# A nanobody against an archaeal thioredoxin

The binder covers a surface made mostly of loops, with a few helix and strand residues, on a probable thioredoxin from Euryarchaeota.

Target sequence: MVVKIEVFTSPTCPYCPMAIEVVDEAKKEFGDKIDVEKIDIMVDREKAIDYGLMAVPAIAINGVVRFVGAPGREELFEAISDEIE

Starting nanobody (VHH): QVQLVESGGGLVQAGGSLRLSCAASGFTSDIYTTGWYRQAPGKQRELVAAISSDGDTYYGDSVKGRFTISRGNAKNTVYLQMNSLSVEDTAVYYCARLDLIDDDDSKGFYRMYWGQGTQVTVSS

This is the structural model for those sequences.
Amino acid sequence: MVVKIEVFTSPTCPYCPMAIEVVDEAKKEFGDKIDVEKIDIMVDREKAIDYGLMAVPAIAINGVVRFVGAPGREELFEAISDEIE
Amino acid sequence: QVQLVESGGGLVQAGGSLRLSCAASGFTSDIYTTGWYRQAPGKQRELVAAISSDGDTYYGDSVKGRFTISRGNAKNTVYLQMNSLSVEDTAVYYCARLDLIDDDDSKGFYRMYWGQGTQVTVSS
């Protein structure tokens, strides 16, 4: 099964590059087991409303927001691994 | 309690200029970015310009060289000078602000705040 990862960012958000970096590391580690989409939450009003998000960066796993802020590598990888099992 | 209030919108002829203001109140963070997004009918919202608390500026590609963002002396007001306006600049312009909530570790995040919007209409 493919785990869906959505990372919510903004170009003007200083902490957003850190969240993107850890998600990129996850894509390298999990490969085809995950599908990554990067979403500018300040532009995509539908996604902001659907997830009730008022903060960046944030990461949703299979449609559920799991992290607000940039998680550590171990935290993200554990959350993804739990969804794969 | 926190508030972003836009002003300065209106009707202007193509080739003209407008200056938008965004007054911020109730915010206590020293680390933030304030700026402008716009949305034309039927289009997705897009970045126009933003300025950080450190003075770094950001511009959308469609406005580079024509628009200038700045802060007032008291730093609670952000200005957008819009020159060489065209019909394609017609939109609702929203002031937006990102405030840092926790800057002591890598898990900090920015809370998003939006103004109510001000209409800019450029006539041909």
């Amino acid at each position: 099964m493919v785990v869906k990862i959505e990372v919510f960012t903004s170009p003007t958000c200083p902490y957003c590059p850190m969240a993107i970096e850890v998600v990129d590391e996850a894509k390298k580690e999990f490969g085809d087991k995950i599908d990554v989409e990067k979403i500018d939450i300040m532009v995509d009003r539908e996604k902001a409303i659907d997830y009730g998000l008022m903060a960046v960066p944030a990461i949703a796993i299979n449609g559920v927001v799991r992290f607000v802020g940039a998680p550590g590598r171990e935290e993200l990888f554990e959350a993804i691994s739990d969804e794969i099992e | 309690q926190v508030q972003l209030v836009e002003s300065g919108g209106g009707l202007v002829q193509a080739g003209g200029s407008l200056r938008l203001s965004c007054a911020a109140s109730g915010f206590t963070s020293d680390i933030y970015t304030t700026g402008w997004y716009r949305q034309a009918p039927g289009k997705q919202r897009e970045l126009v310009a933003a300025i950080s608390s450190d003075g770094d500026t950001y511009y959308g590609d469609s406005v580079k060289g024509r628009f200038t963002i700045s802060r007032g002396n008291a730093k609670n007001t952000v200005y957008l000078q819009m020159n060489s306006l065209s019909v394609e600049d017609t939109a609702v312009y929203y002031c937006a602000r990102l405030d840092l909530i926790d800057d002591d570790d890598s898990k900090g995040f920015y809370r998003m705040y939006w103004g109510q919007g001000t209409q800019v209409t450029v006539s041909s």

Every structure and binding outcome here is a prediction from a modelled interface, not a measurement. Residues are numbered sequentially along each chain, without an antibody numbering scheme. Each step makes substitutions in the reference, meaning the best binder so far, and is compared with it.

## CDR3 and CDR1 against the target loops

Problem 1. True or false: the F109N/Y110H variant is predicted to bind less tightly than the starting design.

Solution. True, far less tightly, so the start remains the reference. In its CDR3, F109 packs against target A55 and V68, while Y110 lies against target P14 and Y15 and makes a backbone-to-backbone hydrogen bond with V56. With smaller, polar replacements, the binder cannot be placed reliably. Lost aromatic packing is a likely cause, though neither substitution can be singled out.

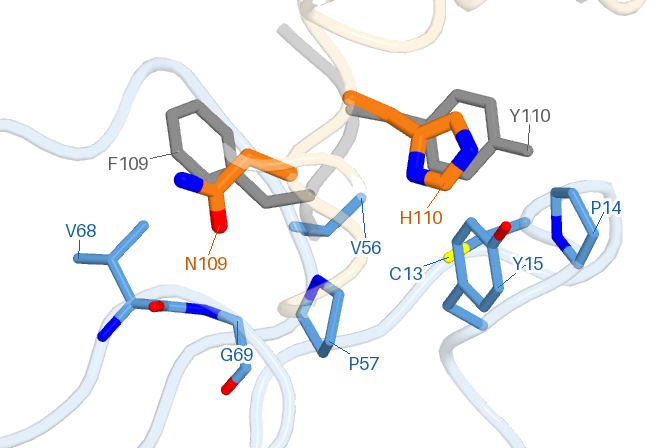
F109N/Y110H near target P14, Y15, V56 and V68, with old side chains gray, new ones orange and target residues blue. Throughout, dashed lines are the polar contacts of just the one model drawn; only those that persist from model to model count as bonds in the text.

Problem 2. Any predicted binding penalty from M112Y?

Solution. None; it is a bonus, and Y112 enters the reference. Methionine touches target I41, M54 and A55, and its backbone hydrogen-bonds to that of M54. Tyrosine keeps all this, reaches target M42 and L53, and hydrogen-bonds to the L53 backbone. Binder W114 also gains contact with target R45. A broad ring with a polar tip seems to suit this hydrophobic patch.

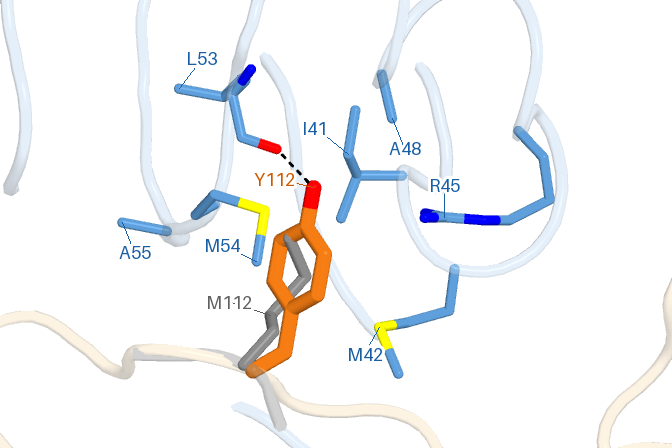
M112Y among target I41, M42, L53, M54 and A55.

Problem 3. Predict the consequence of T33V for target engagement.

Solution. Probably stronger engagement, and V33 is carried forward. In CDR1, threonine only grazes target T12, whereas valine rests against target P14. Binder L47 also picks up contact with T12. Exchanging a hydroxyl for a methyl at nearly constant size plausibly gives the nonpolar proline ring a better partner.

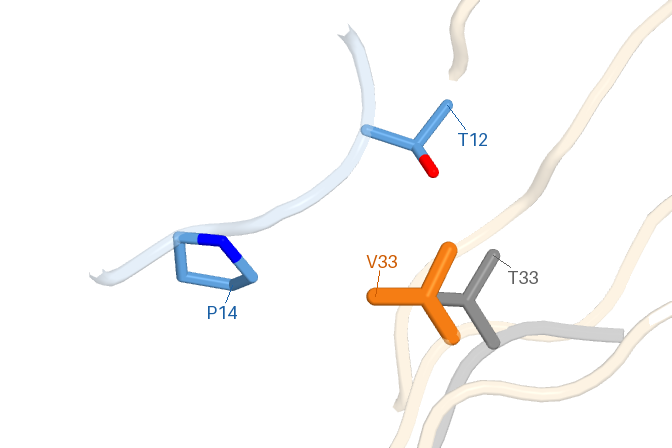
T33V beside target T12 and P14.

Problem 4. Is the nanobody expected to be a worse binder after F109L than the reference is?

Solution. Yes, it is predicted to bind worse, so F109 stays. Leucine still meets target A55 and V68 and adds V56, while binder L98 trades target M42 for T12. A flat ring may cover this patch better than a branched chain, even one that touches more neighbours.

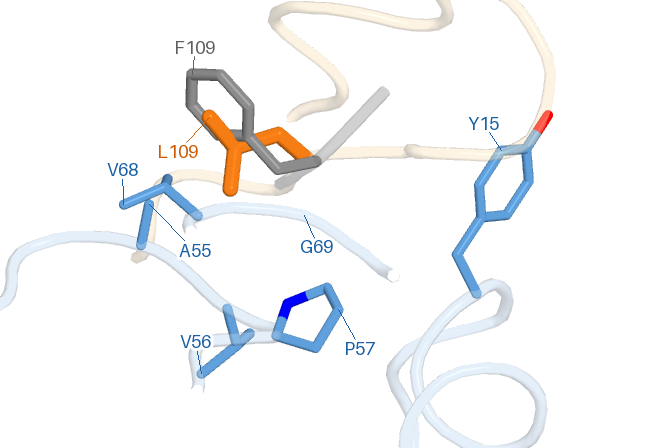
F109L near target A55, V56 and V68.

Problem 5. Determine whether R111W retains, exceeds or falls short of the reference's predicted binding.

Solution. It falls short, and R111 is kept. This CDR3 arginine hardly reaches target M54 and A55, whereas tryptophan packs against both. The contacts do not explain the loss.

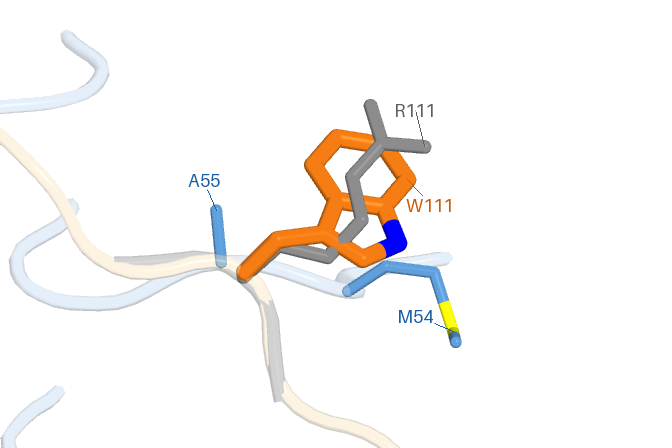
R111W beside target M54 and A55.

Problem 6. True or false: V33Q is modelled to bind less tightly than the reference.

Solution. True, and V33 remains. Glutamine leaves target P14 for T12, touching it and hydrogen-bonding to both its side chain and backbone. Binder L98 also loses target M42. The new bonds may not repay the lost packing and the cost of taking polar groups out of water.

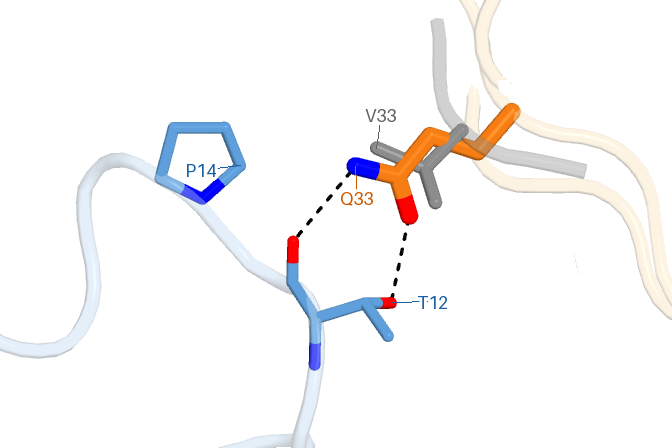
V33Q next to target T12 and P14.

Problem 7. Any computed binding penalty from Y110L/Y112F?

Solution. Yes, a penalty, so both tyrosines stay. L110 preserves the contacts with target P14, Y15 and V56. F112 preserves the packing of Y112 but, lacking a hydroxyl, loses the hydrogen bond to the target L53 backbone. Binder V33 also parts from P14. The missing bond, the smaller side chain at 110, or both could be responsible.

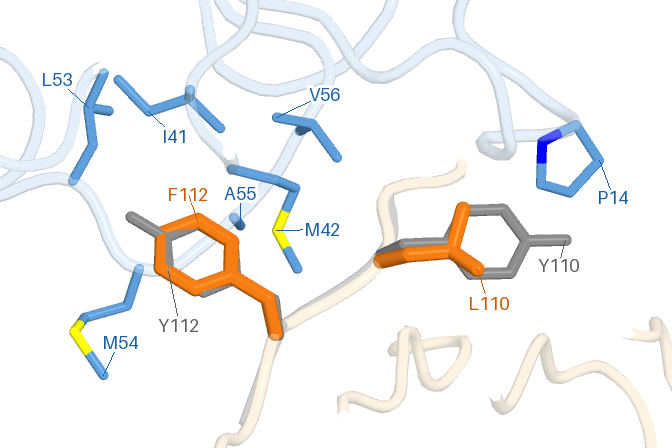
Y110L/Y112F with target P14, M42, L53, M54 and V56.

## CDR2 and the CDR3 core

Problem 8. Predict the consequence of Y58W/D102E for target engagement.

Solution. Probably stronger engagement, and both substitutions join the reference. In CDR2, tryptophan sits against target T12 as tyrosine does, but offers a broader face. In CDR3, D102 has no lasting target contact, while the longer glutamate reaches target Y15 with a hydrogen bond. Either change could help, and this step does not separate them.

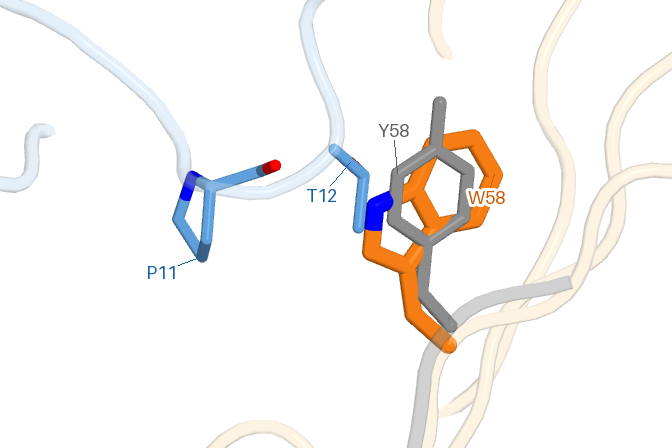
Y58W beside target P11 and T12.

Problem 9. Does W58H make a worse binder than the reference in the model?

Solution. Yes, predicted binding is far worse, and W58 stays. Tryptophan packs against target T12, which histidine only brushes. The smaller, more polar ring apparently cannot supply the same surface.

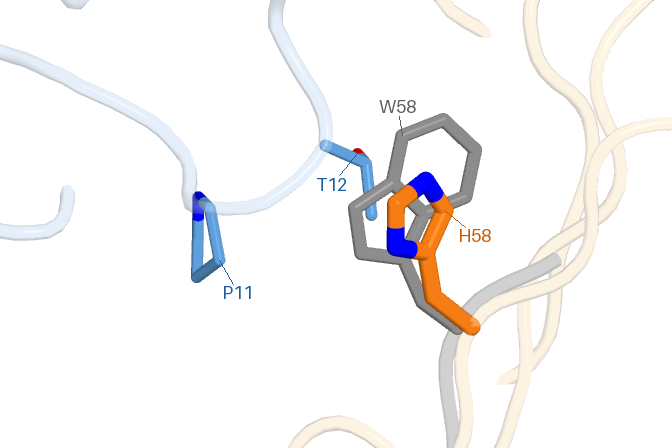
W58H near target P11 and T12.

Problem 10. Determine whether Y112M retains, exceeds or falls short of the reference's modelled binding.

Solution. It falls short, so Y112 remains. Methionine touches target I41, M42 and M54 and keeps the backbone bond to M54, but gives up packing with L53 and A55 and the hydrogen bond to L53. This reversal agrees with step 2: tyrosine's advantage persists after changes elsewhere in the binder.

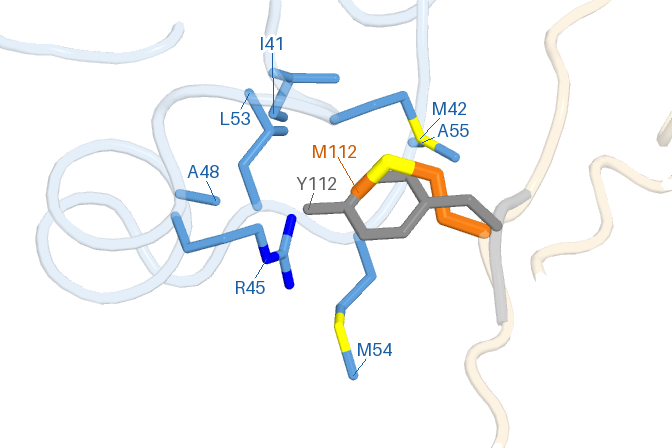
Y112M among target I41, M42, L53, M54 and A55.

Problem 11. True or false: Y110R is expected to bind less tightly than the reference.

Solution. True, by a wide margin, and Y110 is kept. Tyrosine lies against target P14 and Y15, with its backbone bonded to V56. The arginine variant yields no trustworthy arrangement of the complex. A flexible, charged chain is probably a poor match for those two target rings.

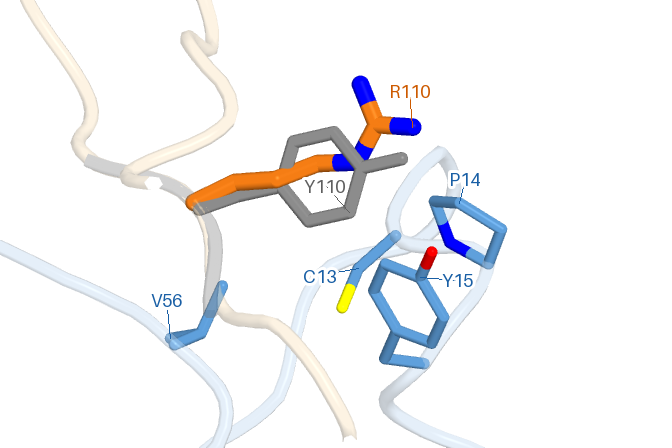
Y110R near target C13, P14, Y15 and V56.

Problem 12. Any predicted binding penalty from V33L/F109T?

Solution. Yes, a large one, and the reference stands. L33 contacts target T12 instead of P14. T109 merely skims target A55, V68 and their neighbours, where phenylalanine packs. Binder A50 also loses contact with T12, and E102 loses its bond to target Y15. Steps 4 and 6 suggest that both positions are sensitive, so the damage may be shared.

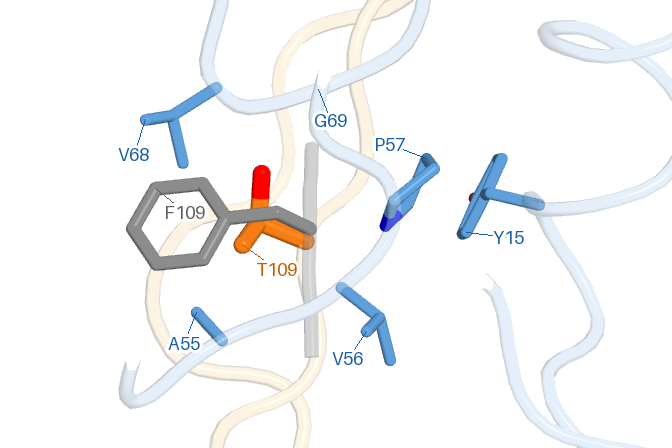
F109T near target Y15, A55, V56, V68 and G69.

## The charged contact at target E75

Problem 13. Predict the consequence of K107R for target engagement.

Solution. Probably no real change, so K107 stays. Both CDR3 side chains form a salt bridge with target E75. Arginine also lies along target V68, G69 and A70, but this extra contact brings no evident benefit.

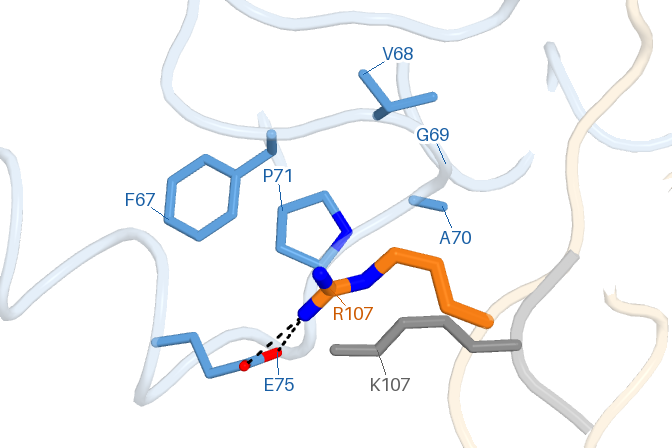
K107R with target V68, G69, A70 and E75.

Problem 14. Is the nanobody predicted to be a worse binder after E102I/K107V?

Solution. No, it is expected to bind about as well as the reference, which is unchanged. The hydrogen bond to target Y15 and the salt bridge to target E75 both disappear, leaving I102 faintly touching Y15 and V107 grazing target G69. These polar links may contribute little overall, perhaps because water competes for them, although opposing effects could also cancel.

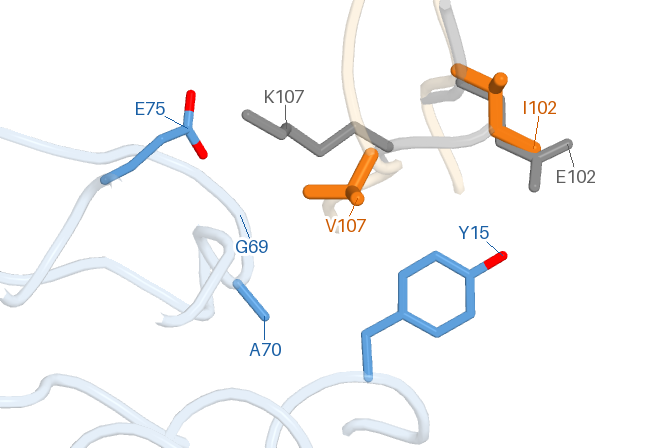
E102I/K107V near target Y15, G69, A70 and E75.

## Around the target loop at T12 and P14

Problem 15. Determine whether V33W/W58Y retains, exceeds or falls short of the reference's computed binding.

Solution. It falls far short, and neither substitution is kept. In the reference, V33 meets target P14 and W58 meets target T12; the variant has no dependable placement. Tryptophan may crowd a site that suits valine, but the simultaneous loss of W58 prevents assigning blame.

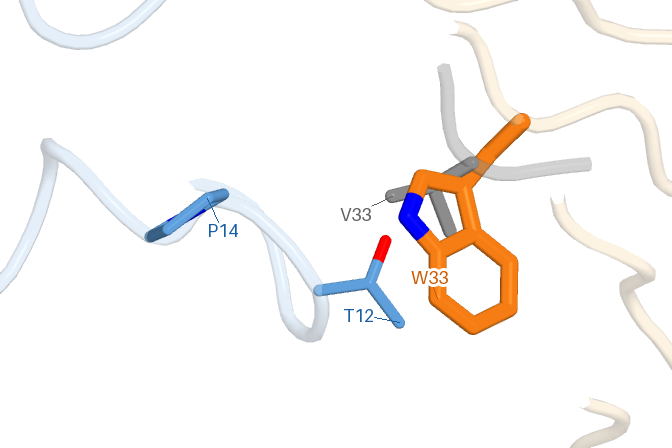
V33W beside target T12 and P14.

Problem 16. True or false: L100F is predicted to bind less tightly than the reference.

Solution. False; modelled binding is roughly equal, and L100 stays. Either CDR3 side chain packs against target Y15, though with phenylalanine, binder E102 loses its hydrogen bond to that residue. As in step 14, the bond appears dispensable.

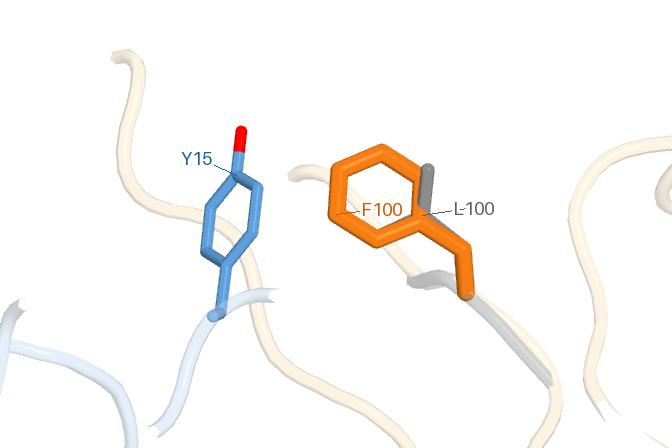
L100F next to target Y15.

Problem 17. Any expected binding penalty from L98K/R111F?

Solution. Yes, a heavy one, so the pair is dropped. L98 rests against target C13 and M42, while R111 scarcely touches target M54 and A55. The variant cannot be positioned with confidence. A charge beside nonpolar, sulfur-containing side chains is plausibly costly, but step 5 suggests that an aromatic residue at 111 may hurt too.

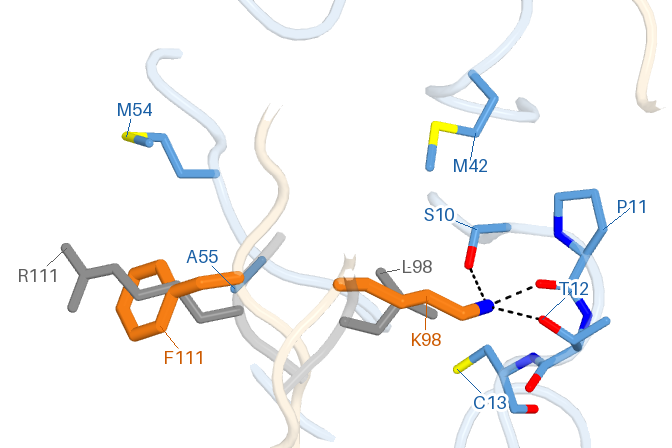
L98K/R111F with target T12, C13, M42, M54 and A55.

Problem 18. Predict the consequence of W58N for target engagement.

Solution. Probably much weaker engagement, and W58 remains. Asparagine makes only glancing contact with target T12, and binder A50 loses its packing there as well. Together with the histidine result, this points to a need for a large, mostly nonpolar face at 58.

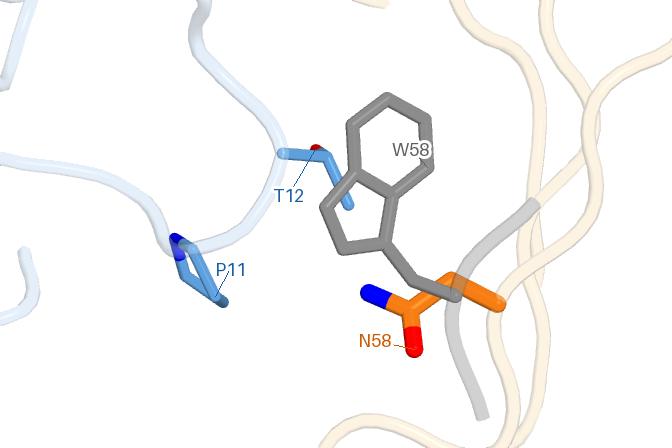
W58N beside target P11 and T12.

Problem 19. Is the modelled binder worse after Y110T than the reference is?

Solution. Yes, it is predicted to bind far worse, so Y110 stays. Threonine keeps target P14 and the backbone bond to V56, even adding another bond to that backbone, but loses Y15. Binder V33 gains target T12 and binder L100 gains P14, while binder L47 and A50 lose T12 and binder L98 loses target M42. The ring may help seat the whole interface, a role an extra hydrogen bond does not fill.

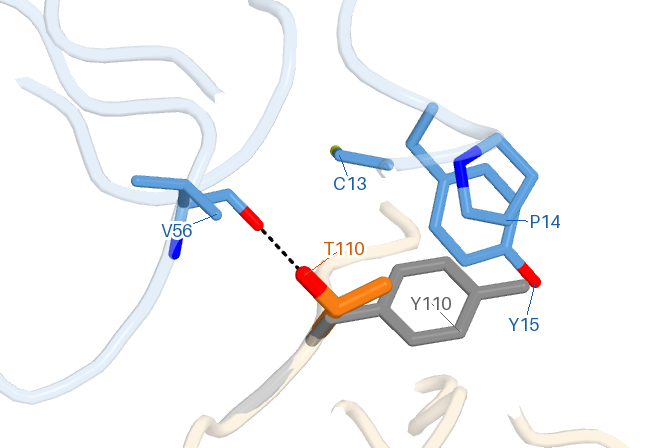
Y110T near target C13, P14, Y15 and V56.

## The whole interface

The best design carries T33V/Y58W/D102E/M112Y. It is predicted to bind far better than the start, and its interface is modelled with confidence.

Final sequence: QVQLVESGGGLVQAGGSLRLSCAASGFTSDIYVTGWYRQAPGKQRELVAAISSDGDTWYGDSVKGRFTISRGNAKNTVYLQMNSLSVEDTAVYYCARLDLIEDDDSKGFYRYYWGQGTQVTVSS

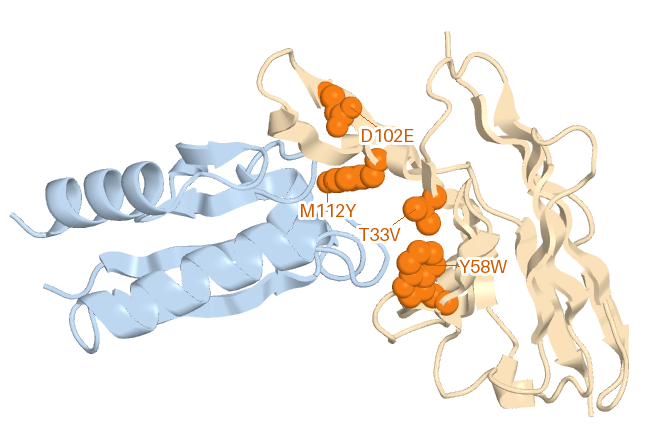
The final complex, with the target pale blue, the binder pale orange and the side chains that differ from the start as orange spheres.

The predictions favor aromatic side chains at four binder positions: F109 against target A55 and V68, Y110 against P14 and Y15, W58 against T12, and Y112 across I41, M42 and L53 to A55. Backbone hydrogen bonds from binder 110 and 112 to target V56 and M54 accompany this packing, as does the bond from the Y112 hydroxyl to target L53. At binder 33, they favor a compact, nonpolar valine facing target P14. Binder L98 is sensible to keep, although it is never changed alone.

Binder positions 100, 102 and 107 appear more tolerant. The predictions argue against shrinking the four aromatics, replacing their rings with polar or charged groups, or placing glutamine at 33 or tryptophan at 111. On this surface, they favor preserving well-fitted hydrophobic packing over adding hydrogen bonds at its expense.